# Substitutions in a nanobody against a barstar family protein

The target is a barstar family protein from an uncultured Friedmanniella species.

Target sequence: MAGEEPGADGLTWLEPDQLGEALALWRAEHPEGTVLELRGERAADRSAFFDEAATAWSLPSWFGRNWDALYDALNDLSWLDRPACLLVVHRADRLLRDSPEQREVLLRVLADASRRWADNPGPGTFTTLLVTDGDTAGG

Starting nanobody, numbered sequentially like the target: DVQLQASGGGSVQAGGSLRLSCVASQNVSSFRSVGWYRQVPGSQRERVALIMKGKTDYAGSVEGRFTISRDNAKNSIYLQMNNLKPEDSAVYYCRAASRNFYWGQGTQVTVSS

In silico complex, binder last:
Amino acid sequence: MAGEEPGADGLTWLEPDQLGEALALWRAEHPEGTVLELRGERAADRSAFFDEAATAWSLPSWFGRNWDALYDALNDLSWLDRPACLLVVHRADRLLRDSPEQREVLLRVLADASRRWADNPGPGTFTTLLVTDGDTAGG
Amino acid sequence: DVQLQASGGGSVQAGGSLRLSCVASQNVSSFRSVGWYRQVPGSQRERVALIMKGKTDYAGSVEGRFTISRDNAKNSIYLQMNNLKPEDSAVYYCRAASRNFYWGQGTQVTVSS
Repeated sequence: MAGEEPGADGLTWLEPDQLGEALALWRAEHPEGTVLELRGERAADRSAFFDEAATAWSLPSWFGRNWDALYDALNDLSWLDRPACLLVVHRADRLLRDSPEQREVLLRVLADASRRWADNPGPGTFTTLLVTDGDTAGG
Repeated sequence: DVQLQASGGGSVQAGGSLRLSCVASQNVSSFRSVGWYRQVPGSQRERVALIMKGKTDYAGSVEGRFTISRDNAKNSIYLQMNNLKPEDSAVYYCRAASRNFYWGQGTQVTVSS
């Protein structure tokens, strides 16, 4: 259990009782990092997702509210005050549940952003923890 | 190694104006974003103004009163602050971001009633 590895989809899925340890390990590695949160139950469709993300992550007011704009933002992160970022998605089983095709796009965006930061050495990072108490892979 | 030097803070009466300046040791156009943040002791640093992707963004509390700009020829970032209010009192920091994030030292702004 040392070090969490992404699953087949390039993402890290957790049961709720695993979150505390994962957070502690990440914070130890990034003592001045930023933790962003998203409540999956408040993001059941595309519009609700962008509303929740814009507020919870303090996105700029001109943010385009589409997946390309999100991908660009997550590969930039420069609207945040710190370059190391952990995104925790609570109730990820509910994330975009009313929009399954949009859910797959979002999950790909998150995985791709994480991989690009991991492939580029420097102080910046982007990691996602998806928390659910059921099916963790394939949604 | 990037250095940012902020200046222009001071004391002013409510309704007054101040202009903050931040001089960078390298070309400011090379950063993905530049901005101004402020912090009151005991609180988290708050983003006040941002230039990113050629677009500006402002905190709601300062929109219409503050203007961020940059002058690439002078490697400088500015914050024009008009109609200042006591709640604008804080230490203001300029920031430039690329792969790394660089912060200037703070400059104190104090607005009295």

Every structure and outcome here comes from a prediction model, and none was measured in the laboratory.

## S33E, L50Y, D57N and N100W

With S33E, L50Y, D57N and N100W, the nanobody is predicted to bind much more weakly than the start, which remains the working design. Its S33 originally hydrogen bonds to target S78, L50 rests on target W79, D57 bonds to target S61, and N100 lies against target P123. Added bulk may crowd these sites, but the mutant has no reliable pose to show which substitution is responsible.

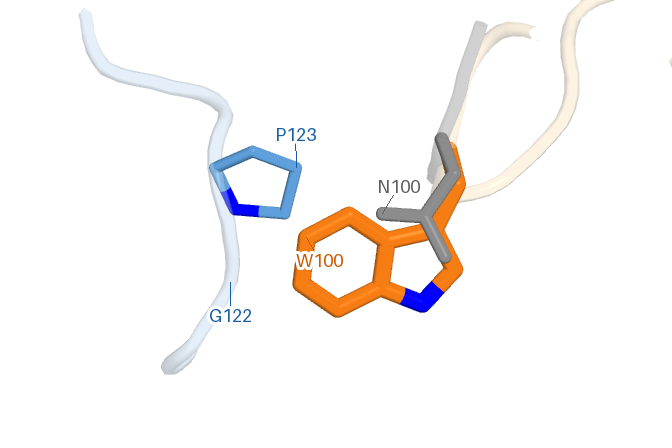
N100W is overlaid on the earlier pose near target G122 and P123, with the old side chain gray, the new one orange and target residues blue. These views use one predicted model apiece and draw its polar contacts as dashes; the text goes by what most predictions agree on, which may be fewer bonds.

## M52A, K55R and F101I

Much weaker binding is predicted for M52A, K55R and F101I, so they are dropped. In the working design, CDR2 residues M52 and K55 both touch target W62, and M52 also reaches D76 and W79. In CDR3, F101 covers target S78 and D81 through P83. The mutant cannot be placed confidently, though shrinking M52 and F101 plausibly leaves gaps in both patches.

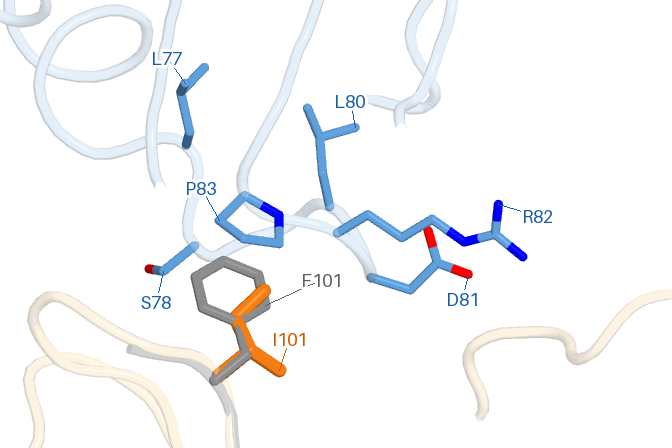
F101I is overlaid on the earlier pose beside target S78 and L80 through P83.

## L50D, K53S, K55R and F101L

The mutant combining L50D, K53S, K55R and F101L is also expected to bind far more weakly and is set aside. Its pose is uncertain. Aspartate puts a charge where the binder's leucine met target W79, and serine may be too short to reach target W62 as K53 did. Leucine at 101 keeps the hydrophobic character but loses the flat ring.

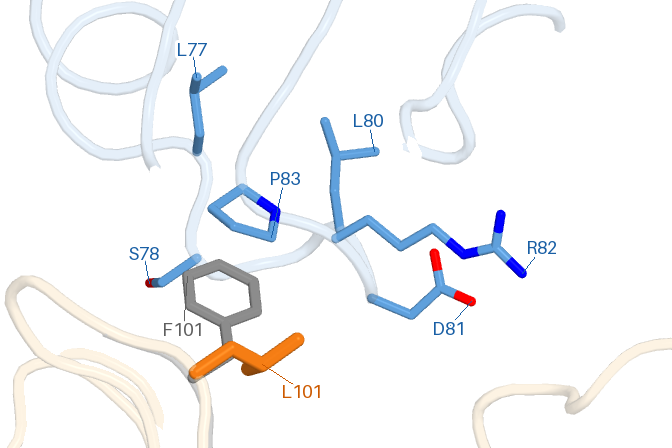
F101L is shown on the earlier pose with target S78, D81, R82 and P83.

## R32K, R99I and F101I

R32K, R99I and F101I together weaken predicted binding sharply and are not kept. The binder's R32 and R99 hydrogen bond to the backbone of target D76 and P121, respectively. Lysine offers fewer bonding directions than arginine, and an isoleucine side chain cannot hydrogen bond. With no dependable pose, these possible losses cannot be separated from that of the F101 ring.

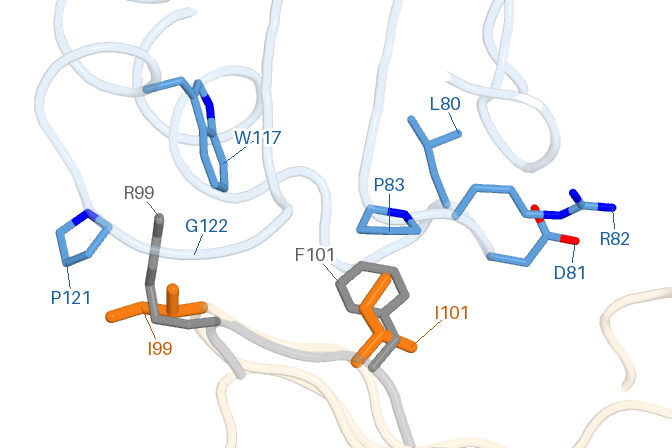
F101I and R99I appear with target D81 through P83, W117 and P121.

## R32T, S33A, M52Y and K55R

The mutant carrying R32T, S33A, M52Y and K55R is predicted to bind much more tightly and becomes the working design. Y52 preserves methionine's packing on target W62, D76 and W79 while adding a hydrogen bond to D76. In CDR1, T32 trades arginine's contact with D76 for a hydrogen bond to target S78, and A33 stays against S78 without serine's bonds. R55 touches W62 as lysine did.

Nearby, the binder's K53 gains a salt bridge to D76 and A97 meets S78, while L50 loosens from W79. Tyrosine's ring and hydroxyl seem well suited to this mixed aromatic and acidic patch, but the gain belongs to the set as a whole.

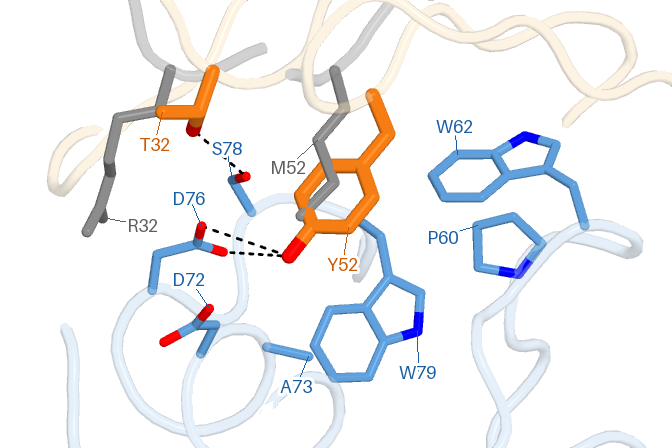
M52Y and R32T are drawn with target W62, D76, S78 and W79.

## F101R

F101R alone gives much weaker predicted binding, and phenylalanine stays. Arginine loses the ring's packing on target S78 and D81, and forms hydrogen bonds to the backbone of D76, L77 and L80. Meanwhile, the binder's Y52 loses its packing on D76 and K53 loses its salt bridge. The new bonds apparently fail to repay that disruption.

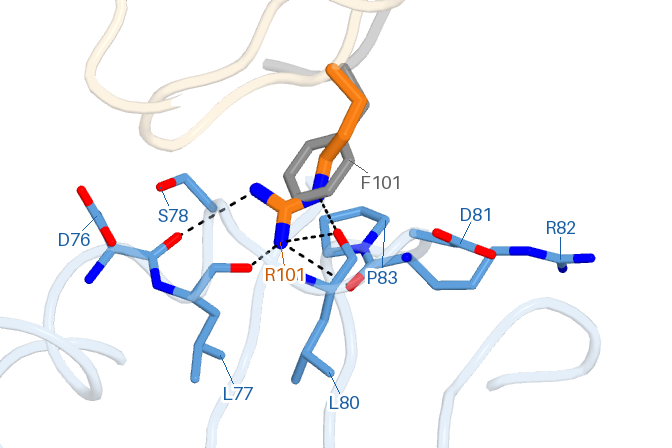
F101R is shown beside the target stretch from D76 to P83.

## L50N, Y52K, R99K and F101T

Predicted binding is far weaker with L50N, Y52K, R99K and F101T, which are discarded. No clear pose emerges. The binder's L50 only grazes the target, but Y52 and F101 supply broad aromatic surfaces that lysine and threonine probably cannot replace. R99K also alters a side chain now lying on target W117 and bonding to the N120 backbone.

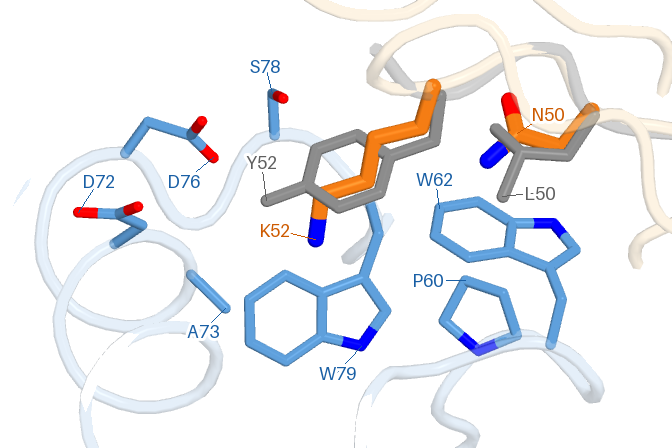
Y52K and L50N are overlaid on the earlier pose near target P60, W62, D76 and W79.

## T56P

With T56P, the nanobody is predicted to bind more tightly, and this mutant becomes the working design. The backbone hydrogen bond from this CDR2 position to target W62 survives, and the binder's F101 gains packing on target L80. Proline has no backbone NH but can still accept a bond through its carbonyl. Its ring may hold CDR2 in a favorable shape, since the residue itself adds no new contact.

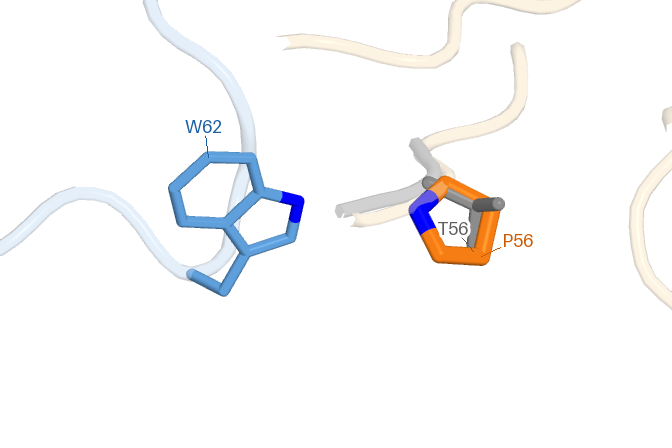
T56P is shown next to target W62.

## F101R in the presence of P56

On this background, F101R is predicted to bind more weakly and is not retained. Arginine bonds to the backbone of target L77, L80, D81 and R82, but gives up phenylalanine's packing on S78 and L80. The cost of stripping water from a charged group may outweigh those bonds, especially with the binder's R95 already engaging the same loop.

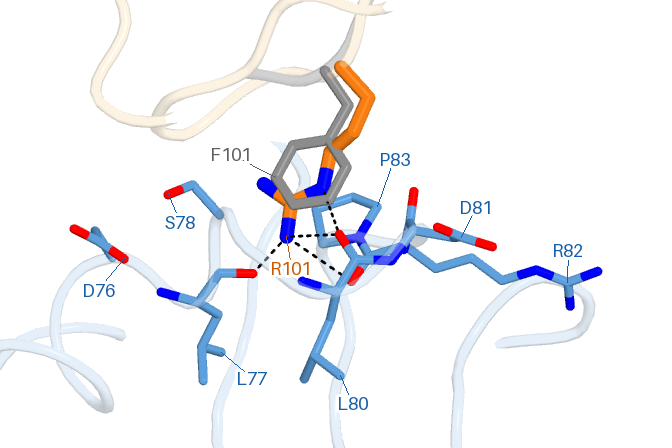
F101R is drawn with target L77, S78 and L80 through P83.

## A33P, Y52D and R99Y

A33P, Y52D and R99Y yield a mutant expected to bind much more weakly, leaving the working design unchanged. The binder's Y52 now rests on target P60, W62 and W79, a nonpolar surface that should suit aspartate poorly. Proline could distort CDR1 beside target S78, and tyrosine may not reproduce R99's bond to target N120. The pose is too uncertain to distinguish these explanations.

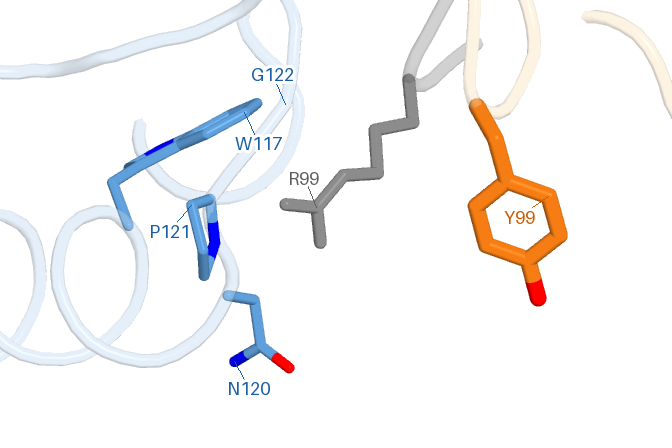
R99Y is placed on the earlier pose beside target W117, N120, P121 and G122.

## T32D, L50I and R95V

A large drop in predicted binding follows T32D, L50I and R95V, and none is carried forward. The binder's T32 hydrogen bonds to target D76 and S78, so aspartate here would face a like charge. Valine cannot make R95's bonds to the backbone of target S78 and L80, while L50I changes only a marginal contact. Lacking a reliable pose, the cause remains open.

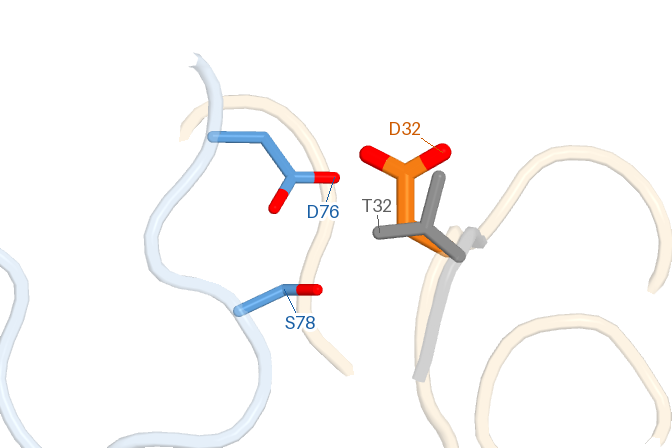
T32D is overlaid on the earlier pose near target D76 and S78.

## T32K, K53V and F101I

The T32K, K53V and F101I mutant is predicted to bind far more weakly and is dropped. K32 gains a salt bridge to target D76 and a bond to the D72 backbone, but loses threonine's bond to S78. V53 makes no lasting contact where lysine brushed those aspartates. I101 keeps target D81 and R82 but loses S78, L80 and P83, and the binder's D57 loses its bond to the target S61 backbone. A new salt bridge, even with fresh packing by binder Y52 and R99, seems insufficient compensation.

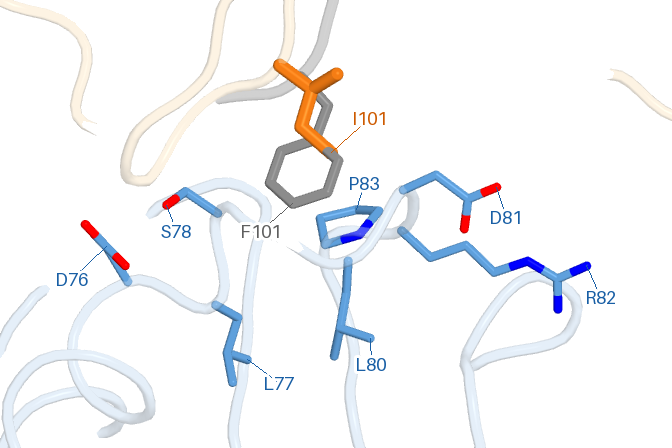
F101I appears with target S78, L80, D81, R82 and P83.

## Y52Q

Y52Q by itself is enough for much weaker predicted binding, so tyrosine is retained. The mutant has no trustworthy pose. Glutamine can hydrogen bond, but offers less nonpolar surface to target P60, W62 and W79 than tyrosine or the original methionine. This suggests that packing is the main job of binder position 52.

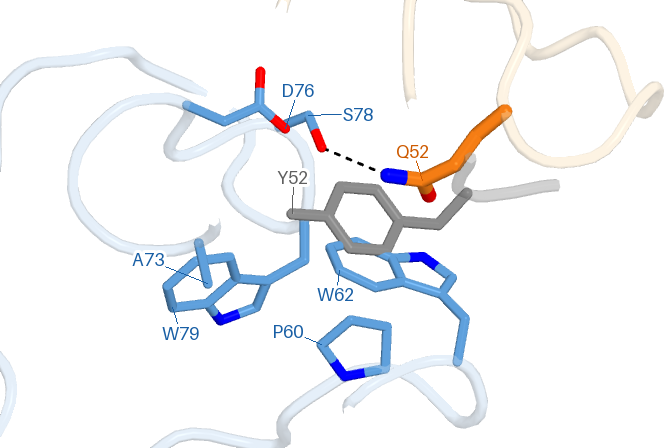
Y52Q is shown among target P60, W62, D76 and W79.

## V28I, R95N and F101R

Tighter binding is predicted for V28I, R95N and F101R, and all three enter the working design. Binder position 28 has no steady target contact before or after, and N95 gives up arginine's bonds to target S78 and L80. R101 bonds to the backbone of target L77, L80 and R82 while packing on D81 through P83. Elsewhere, the binder's R45 and K53 form salt bridges to target D81 and D72, respectively, and L50 settles back on W79.

Because F101R alone was unfavorable, context matters. Removing R95 may relieve crowding and repulsion between arginines reaching for the same loop, although a contribution from V28I cannot be excluded.

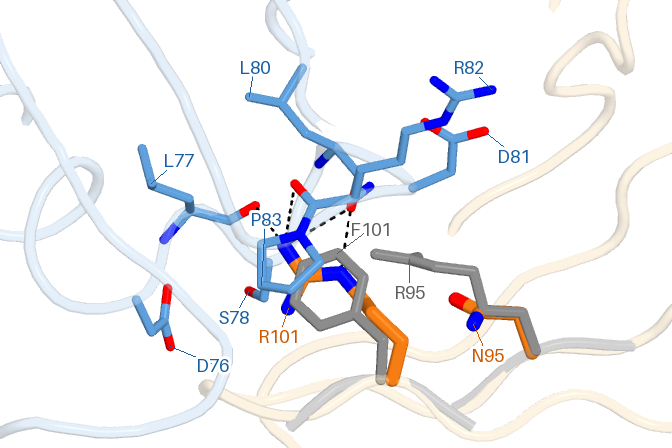
F101R and R95N are drawn beside target L77, S78 and L80 through P83.

## R101G

With R101G, the nanobody is expected to bind much more weakly, so arginine stays. Glycine retains none of its bonds or packing along the target loop. The salt bridges from binder R45 and K53 also disappear, as does R99's packing on target D76. Position 101 therefore appears to steady the interface well beyond its own contacts.

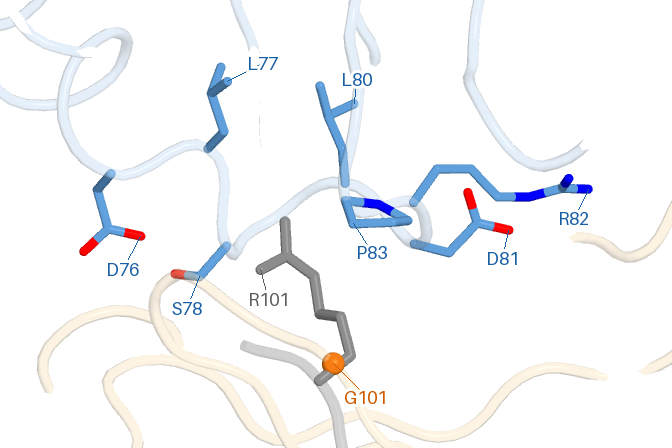
R101G is shown with the target stretch from D76 to P83.

## A33H, R55W, S98Y and R101N

The combination A33H, R55W, S98Y and R101N is predicted to bind far more weakly and is set aside. Larger rings replace the binder's A33 and S98, both near target S78, and R55, which lies on target W62. They may crowd the surface, while asparagine probably lacks R101's reach. No reliable pose is available to test either idea.

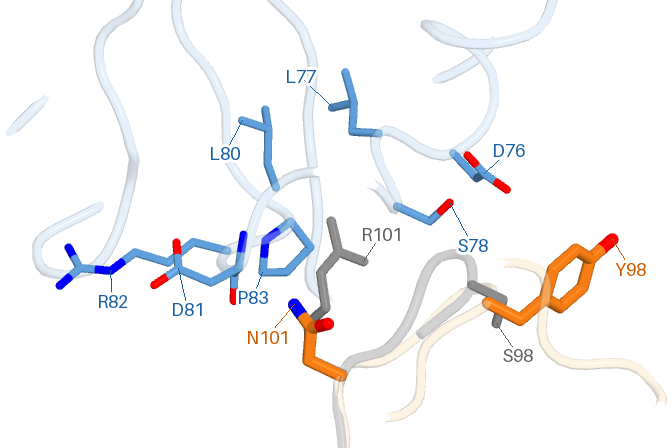
R101N and S98Y are overlaid on the earlier pose near target D76, S78 and L80 through P83.

## L50F, Y52H and S98G

L50F, Y52H and S98G greatly weaken predicted binding and are not adopted. The binder's L50 and Y52 both pack on target W79, so enlarging one while making the other smaller and more polar may spoil their joint fit. Glycine could also loosen CDR3, where S98 only skims the target. The mutant's placement is uncertain, so these remain inferences.

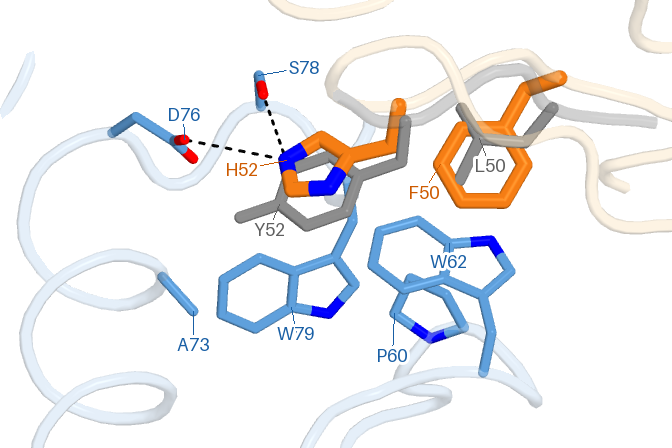
Y52H and L50F appear with target P60, W62 and W79.

## R101E

For R101E, the model predicts much weaker binding and gives no convincing pose, so the working design stands. Glutamate cannot donate hydrogen bonds to the target's backbone carbonyls as arginine can, and it would bring negative charge close to target D81. Both effects plausibly contribute.

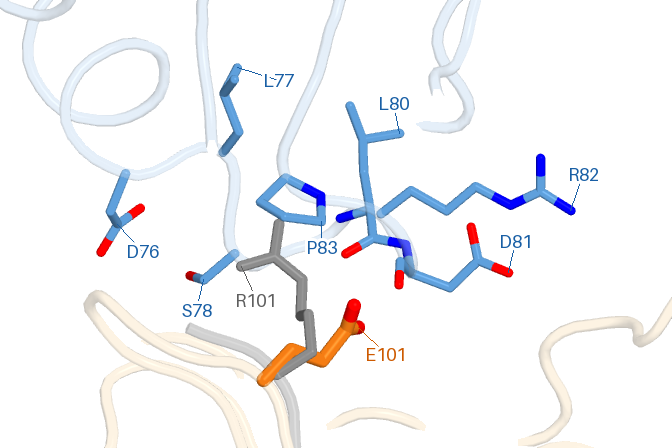
R101E is placed on the earlier pose beside target L77, L80, D81 and R82.

## What the predictions favor

The best design carries V28I, R32T, S33A, M52Y, K55R, T56P, R95N and F101R. It has a confidently modelled interface and is predicted to bind much more tightly than the start.

Final sequence: DVQLQASGGGSVQAGGSLRLSCVASQNISSFTAVGWYRQVPGSQRERVALIYKGRPDYAGSVEGRFTISRDNAKNSIYLQMNNLKPEDSAVYYCNAASRNRYWGQGTQVTVSS

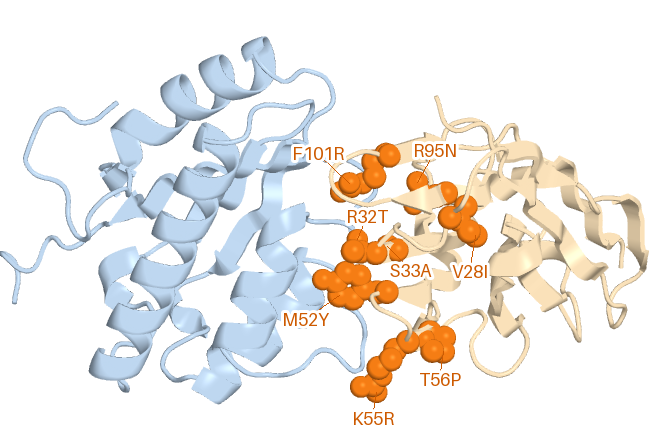
The whole final complex shows the target in pale blue and the binder in pale orange, with side chains that differ from the start as orange spheres.

On the target's P60, W62 and W79 patch, the predictions favor broad packing from tyrosine at binder position 52, flanked by L50 and R55. Proline suits position 56, whose backbone bonds to W62. Near target S78, the favored design has small residues, with threonine at 32 for hydrogen bonding and alanine at 33 for packing, though neither was tested alone.

The target's L77 to P83 loop favors a large side chain at binder position 101: phenylalanine alongside R95, or arginine once N95 and I28 are present. Binder R45 and K53 complement target D81 and D72, while R47, D57 and R99 supply hydrogen bonds to the target backbone.

The clearest things to avoid are glutamine at 52, glycine or glutamate at 101, and arginine at both 95 and 101. Bulky residues at 33 and acidic ones at 32, 50 or 52 also look unfavorable, but that evidence comes only from combined substitutions.